The target was bacterial alpha-ribazole phosphatase.

Target sequence: MVNVAPTRLLLVRHGETLANREFRYIGTRDDTLSERGVMQAQRLAQTLAPLSIGAVYSSPLRRASQTAQAIAAQQQLTVQHLDGLREGNFGNWEGLSRAEVLARSAEDARQLQAWEQDPTQAPPDGESFMHVQQRVVAEIVRLVQKHPGQTLVLVSHVGPIKVLLCYALQSPLTTLFRIFLDPATISVIDWKKEPLVRLVNSHAHPGWEEARWLQIGTL

Starting minibinder: MSERKKLIVKIVLKGLKLAIQDFEQFYNLPITLEHAKEEVAWFMSQNGFTEEEIELAVSLLEALIKEKAANPKMTEEEEREFLRKRIS

Predicted complex (target, then binder):
């Protein structure tokens, strides 16, 4: 049997960004990593350093690019930016809180409620999760042909990574609401005729409970 | 207020911070709210809180998340005051 070695995709969600205190929709806004996010990126770089990485690709948004730069530096590679790895575009809702969207118009309120239940819906002048899936899969298909049998790091966002996992699992797109990806985590897909999910939400730090909750006595 | 209730307030405030952070997971407040409630309940169950204390905290967290979502410019001091009035 002749087996073409799969291209291994290490899908990295960018590190933590500055705190958002207002339940805002942030897709295109170009936030940078928090101090904790920088530390997460450095730990990711250490964790991945023993691997033979063929290339490092990133969303051009700074939170992803900063995370990717830390990883690429340890590999003596340069980061290559791909627009197809950007977070979903929230269109007219970019930067607004949920309350502000509901207050825009009766139509926006209806669209928000529909969008919350159906990933094929789009924010006005934005893109649906279905469109995000289409562009991300197109990018992956091109990358796999360029890098047969290699291991690639792709630094991206929750939207693109979740919808790519849905594609690989052949699941309904609504499965994206059943997946949690913490900042600075690694998911792995071996890309072949029938893609194989190897890991979801793997942490580069000592357990997600410790990362999220302090000990009771320090609260 | 008792030291126990002060601790519950701190837990609920942390729960709000996590919920805002986790809103980026789904961009879906109903889903985020349900997960925040479950996570606070789990954390408290691991730390020796009674079922009655957990129900109080979860109820306060739900109310606070809904209020913050409706009034996104609430300050941290206003969040604490909201809880203080309701826990007493």

All structures and binding outcomes here were predicted from computer models, not measured.

## Round 1: Phe23Leu, Leu29Val, Phe43Tyr

In the starting design, the first reference, binder Phe23 touched target Phe23, Arg24 and Tyr25; Leu29 touched target Phe23 and Arg98; and Phe43 touched target Trp213, Ile216 and Leu219. The variant was predicted to bind far worse. It had no reliable placement, perhaps because two hydrophobic contacts shrank while another became more polar.

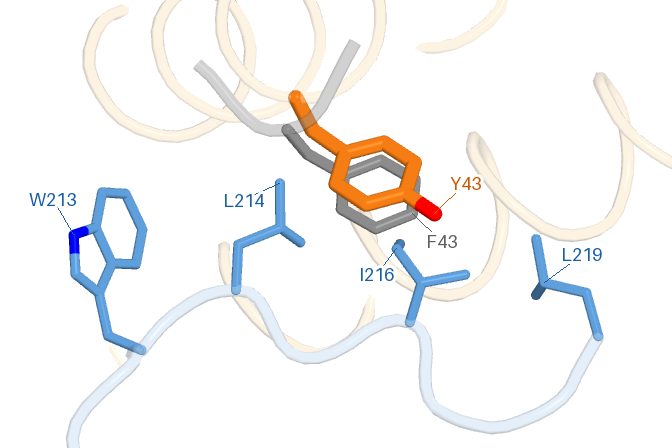
Phe43Tyr near target Trp213, Ile216 and Leu219, with the old side chain gray, the new one orange and target residues blue. Dashes in these pictures mark polar contacts in a single prediction; the text counts only contacts that most of the models share.

## Round 2: Tyr27Ala, Val40Asp

Binder loop residue Tyr27 lay against target Tyr25, Phe90 and Trp115 and hydrogen-bonded to the target Ile26 backbone, while Val40 met target Trp213. These replacements were expected to hurt badly. No convincing complex emerged; losing the ring or putting a charge against tryptophan could each explain that.

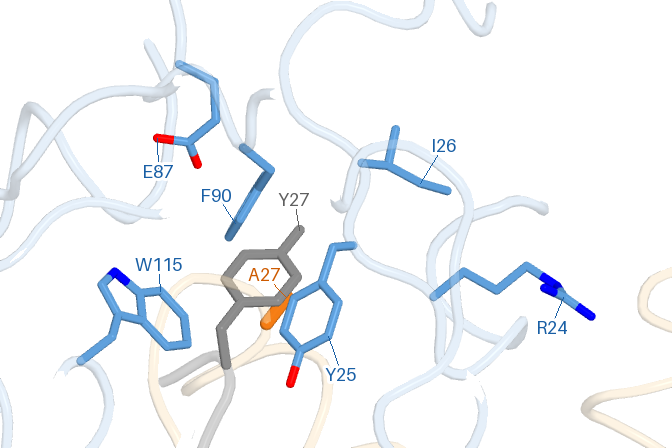
Tyr27Ala near target Tyr25, Phe90 and Trp115.

## Round 3: Ala36Arg

Ala36, in binder helix 2, had no consistent target contact. With arginine, the design was far less likely to bind, by the model. Contacts offered no explanation, though such a long side chain may disrupt the binder's own packing.

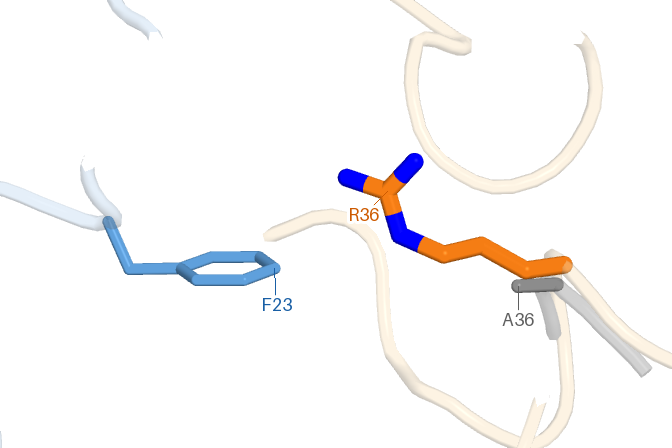
Ala36Arg overlaid on the earlier pose, with target Phe23.

## Round 4: Lys14Leu, Ala19Pro

In binder helix 1, Lys14 hydrogen-bonded to the target Arg212 backbone and touched target Trp213, while Ala19 met target Phe23. The pair was predicted to destabilize the complex greatly. Placement became uncertain, possibly because proline distorts helices and leucine cannot supply that hydrogen bond.

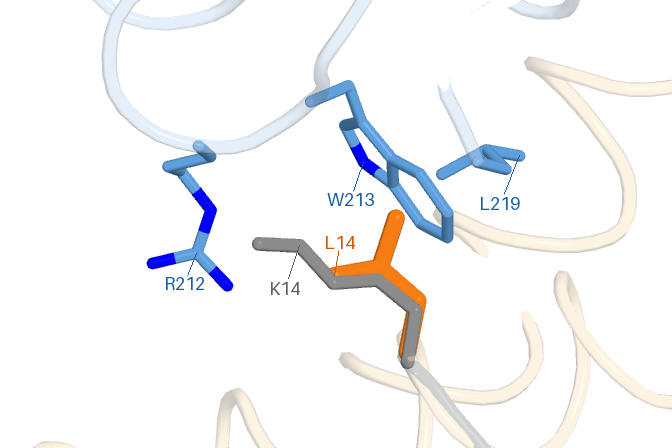
Lys14Leu overlaid on the earlier pose, near target Arg212 and Trp213.

## Round 5: Lys17Asp, Phe49Asp, Lys68Arg

Binder Lys17 grazed target Arg21, Phe49 had no regular partner, and Lys68 touched target Phe23 and hydrogen-bonded to the target Arg21 backbone. The combination was predicted to be very harmful. With no dependable structure, the cause remained unclear, although aspartate at 49 might have removed internal hydrophobic packing.

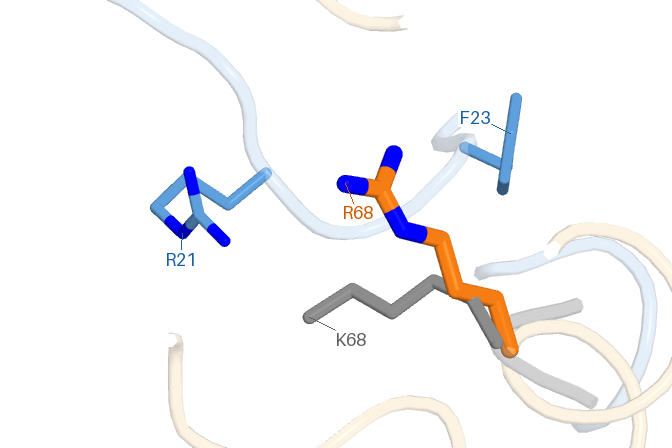
Lys68Arg overlaid on the earlier pose, near target Arg21 and Phe23.

## Round 6: Ala19Val, Tyr27Leu, Ala69Phe

Both binder alanines touched target Phe23, and Tyr27 occupied the target's aromatic pocket. These replacements were predicted to be harmless but no better, so the reference stayed. Val19 kept its contact, Leu27 kept the aromatic neighbors without the hydrogen bond, and Phe69 reached target Arg98, Ala99 and Leu102. That new packing may have offset losses, including those of binder Leu16 and Leu29 against target Phe23.

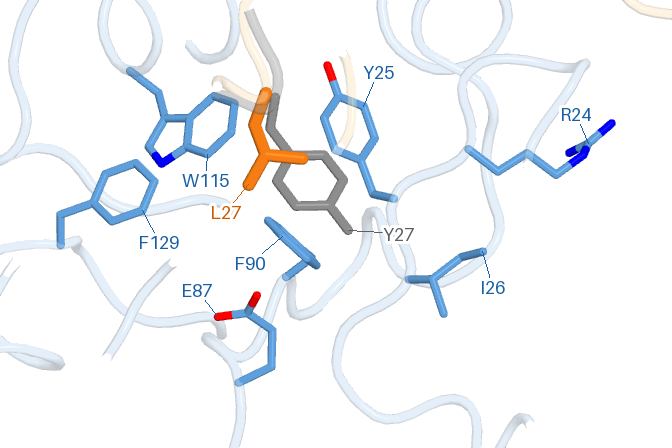
Tyr27Leu among target Tyr25, Phe90 and Trp115.

## Round 7: Glu76Tyr, Glu79Asp

Both glutamates, in binder helix 4, formed salt bridges with target Arg21. The variant was predicted to bind much worse. It could not be placed reliably; removing one acid and shortening the other plausibly weakened the charge pairing.

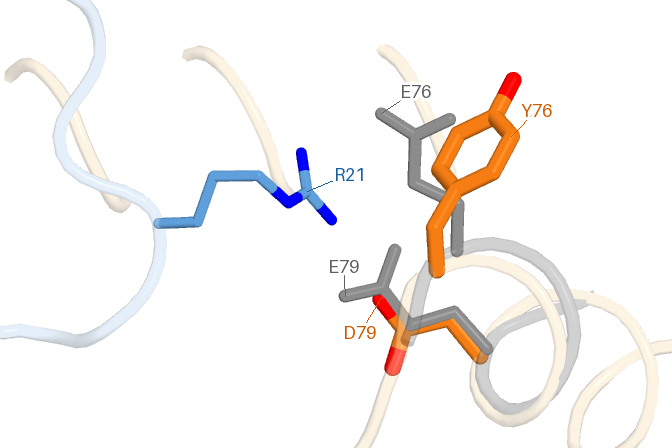
Glu76Tyr and Glu79Asp overlaid on the earlier pose, near target Arg21.

## Round 8: Asn28Phe, Glu79Asp

Binder Asn28 hydrogen-bonded to the target Glu116 backbone, and Glu79 paired with target Arg21. The change was expected to hurt. Its geometry was uncertain, but phenylalanine cannot make that hydrogen bond, and aspartate may have lacked reach.

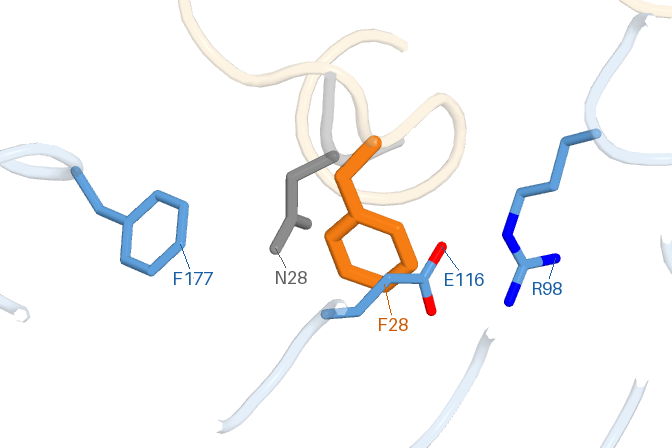
Asn28Phe near target Arg98, Glu116 and Phe177.

## Round 9: Phe23Ser, Glu39Ser, Val40Ile

Binder Phe23 rested on target Phe23, Arg24 and Tyr25. Glu39 and Val40 touched target Trp213, with Glu39 also pairing with target Arg212. By the model, binding became far less likely. No trustworthy arrangement appeared, and losing the aromatic ring was a plausible, unisolated cause.

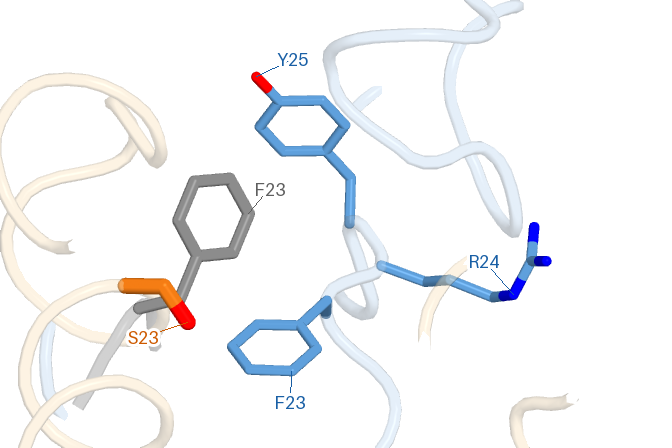
Phe23Ser beside target Phe23, Arg24 and Tyr25.

## Round 10: Tyr27Trp

Binder Tyr27 sat among target Tyr25, Phe90 and Trp115. Tryptophan was predicted to stabilize the complex, and this design became the reference. It lost the hydrogen bond to target Ile26 but kept those neighbors and added target Glu87, Phe129, Val158 and Gly159. The larger ring probably filled this mostly hydrophobic pocket better.

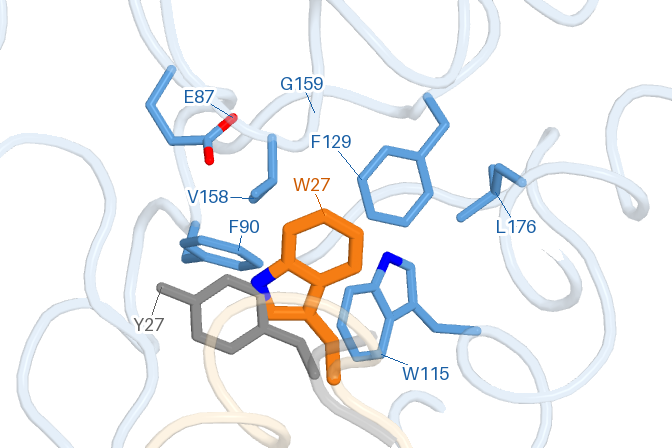
Tyr27Trp among target Phe90, Trp115, Phe129 and Val158.

## Round 11: Trp27Arg, Ile31Glu, Glu39Gln

Binder Trp27 filled that pocket, Ile31 touched target Phe177, and Glu39 paired with target Arg212. The trio was predicted to be severely harmful. Arg27 gained a salt bridge to target Glu87, but Gln39 lost its own, and neither Glu31 nor binder Phe26 held target Phe177. The new charge pair apparently could not repay the lost hydrophobic packing.

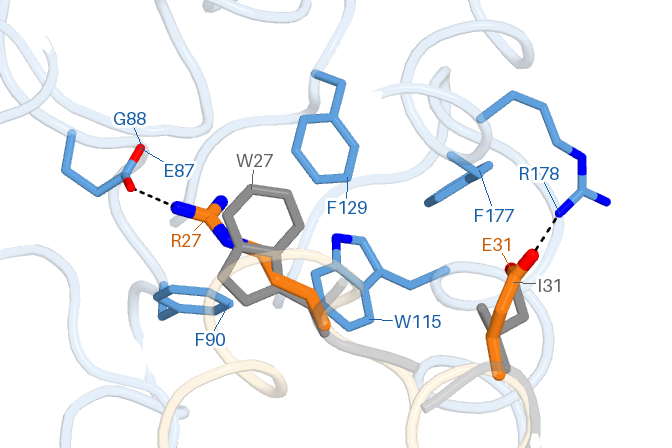
Trp27Arg and Ile31Glu near target Glu87, Trp115 and Phe177.

## Round 12: Leu18Ile, Phe23Asn

Binder Leu18 touched target Arg212, and binder Phe23 lay along target Phe23, Arg24 and Tyr25. This design was predicted to bind far worse. Like both earlier variants lacking that ring, it had no clear placement, suggesting that the ring mattered, although it was never replaced alone.

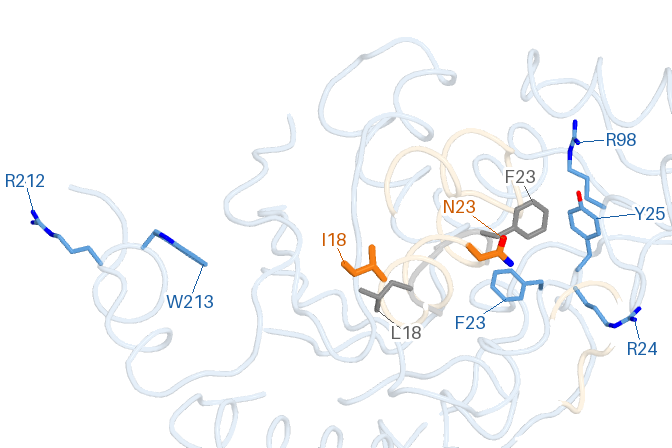
Phe23Asn and Leu18Ile with target Phe23, Tyr25 and Arg212.

## Round 13: Asn28Pro, Glu76Ser

Binder Asn28 hydrogen-bonded to target Glu116, and Glu76 formed a salt bridge with target Arg21. The replacements were predicted to destabilize the complex. Pro28 still touched target Glu116 without the hydrogen bond, and Ser76 made no lasting contact. Either polar loss could have been responsible.

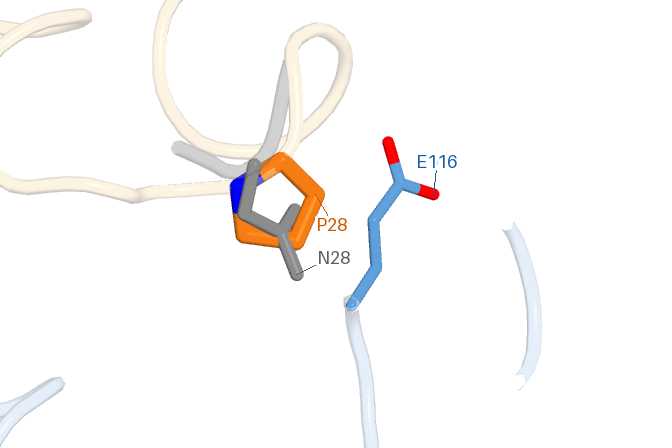
Asn28Pro beside target Glu116.

## Round 14: Pro30Glu, Pro72Phe, Lys73Ile

Binder Pro30 had no steady partner, Pro72 touched target Glu22, Ser97 and Ala99, and Lys73 sat near the positive target Arg24. The combination was expected to help greatly and became the reference.

Ile73 packed against target Glu22 and Glu100, whereas Phe72 only brushed the target and Glu30 stayed uninvolved. Nearby, binder Lys68 gained a salt bridge to target Glu22, and Ala69 a backbone hydrogen bond to target Ala99. Removing charge repulsion and a rigid proline may have let the loop settle closer, but no single replacement could be credited.

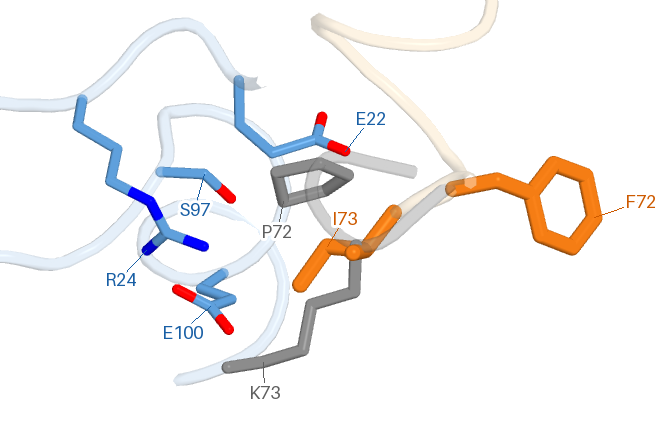
Pro72Phe and Lys73Ile near target Glu22, Arg24 and Glu100, with the old binder overlaid on the new pose.

## Round 15: Asn71Thr, Ile73Tyr

Binder Asn71 skimmed target Ala99, and Ile73 touched target Glu22 and Glu100. The variant was predicted to bind about equally well and was not kept. Thr71 remained peripheral, and Tyr73 retained only target Glu22. Position 73 may tolerate different uncharged side chains.

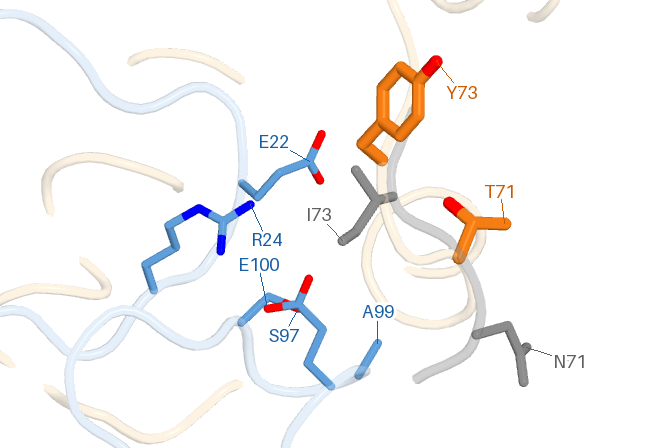
Ile73Tyr and Asn71Thr near target Glu22, Ala99 and Glu100.

## Round 16: Glu39Lys

Binder Glu39 formed a salt bridge with target Arg212. Reversing its charge was predicted to be harmless, leaving the reference unchanged. Lys39 touched target Trp213 despite the nearby arginine. The bridge thus seemed dispensable, pointing suspicion toward the other replacements in rounds 9 and 11.

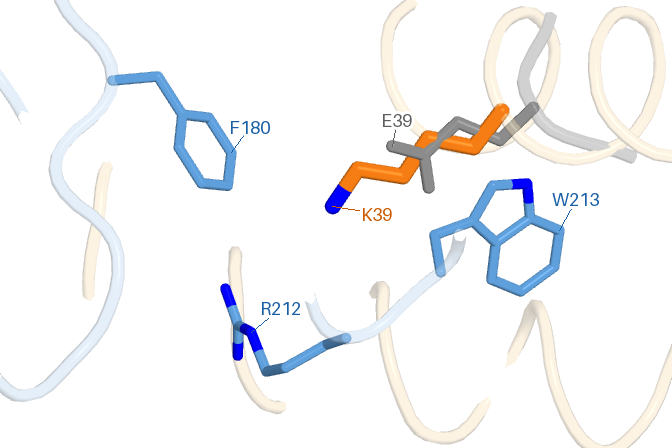
Glu39Lys near target Arg212 and Trp213.

## Round 17: Trp27Leu, Ile65Val

Binder Trp27 contacted target Phe90, Trp115, Phe129, Val158 and Leu176, while Ile65 met target Phe23. The model made this variant far less likely to bind. The binder shifted, and Leu27 lost steady contact while Val65 kept its partner. An underfilled pocket was the likely cause; leucine had been tolerated in round 6, but in place of tyrosine and alongside different replacements.

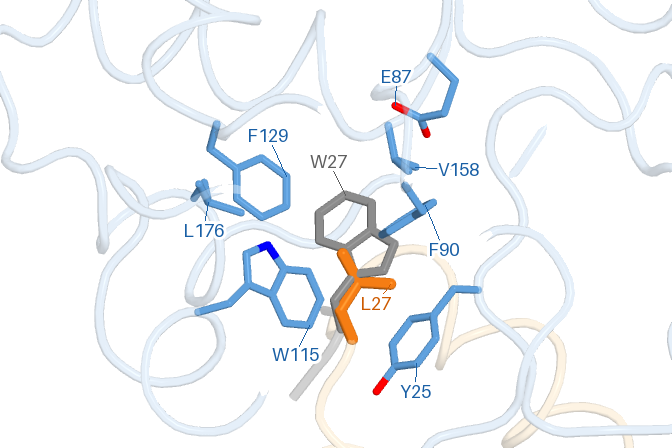
Trp27Leu with target Phe90, Trp115, Phe129 and Leu176.

## Round 18: Lys10Gln, Leu29Ile

Binder Lys10 had no persistent contact, and Leu29 touched target Arg98. The pair was predicted to be helpful and was carried forward. Ile29 reached target Phe23 as well as Arg98, while Gln10 stayed off the interface. Isoleucine's branching may have fitted better, though reduced positive charge could also have contributed.

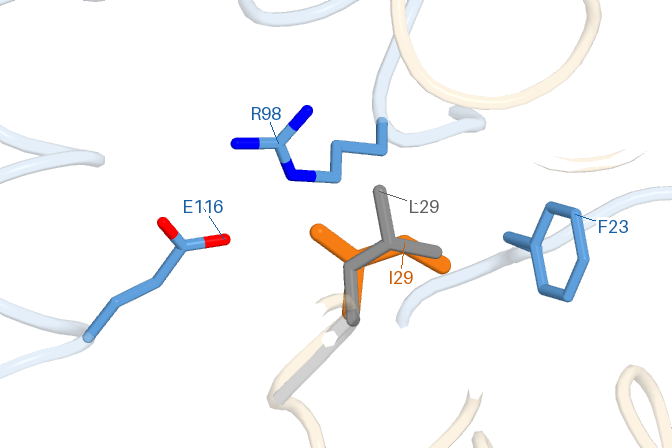
Leu29Ile near target Phe23 and Arg98.

## What the predictions favor

The round 18 design was best overall and was predicted to bind far better than the start. It carried Lys10Gln, Tyr27Trp, Leu29Ile, Pro30Glu, Pro72Phe and Lys73Ile.

Final sequence: MSERKKLIVQIVLKGLKLAIQDFEQFWNIEITLEHAKEEVAWFMSQNGFTEEEIELAVSLLEALIKEKAANFIMTEEEEREFLRKRIS

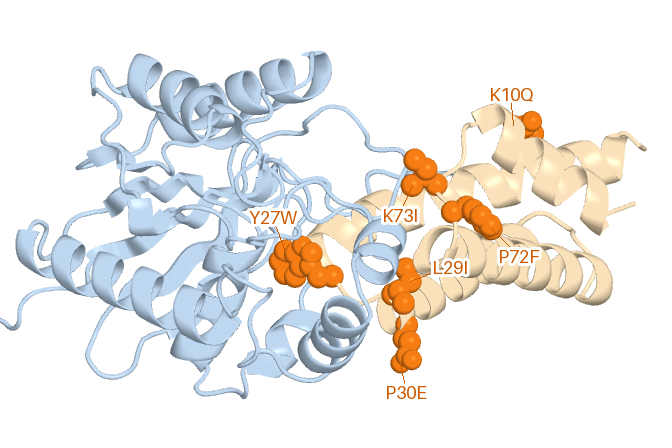
The final complex, with the target pale blue, the binder pale orange and side chains changed from the start as orange spheres.

The predictions most clearly favor tryptophan at binder position 27, filling the pocket lined by target Phe90, Trp115 and Phe129. They also favor hydrophobic packing around target Phe23, supplied by binder Ile20, Phe23, Ile29 and Ile65, and against target Phe177, supplied by Phe26 and Ile31.

The favored polar contacts are hydrogen bonds from binder Gln25 to target Lys162 and from Asn28 to the target Glu116 backbone, plus salt bridges from Lys68 to target Glu22 and from Glu76 and Glu79 to target Arg21. Binder position 73 appears to suit an uncharged side chain, while 39 accepts either charge.

The predictions argue against arginine at binder position 36 and, from combined replacements only, against shrinking 23 or 27, charging 27 or 31, putting proline within helix 1, or removing the acids facing target Arg21.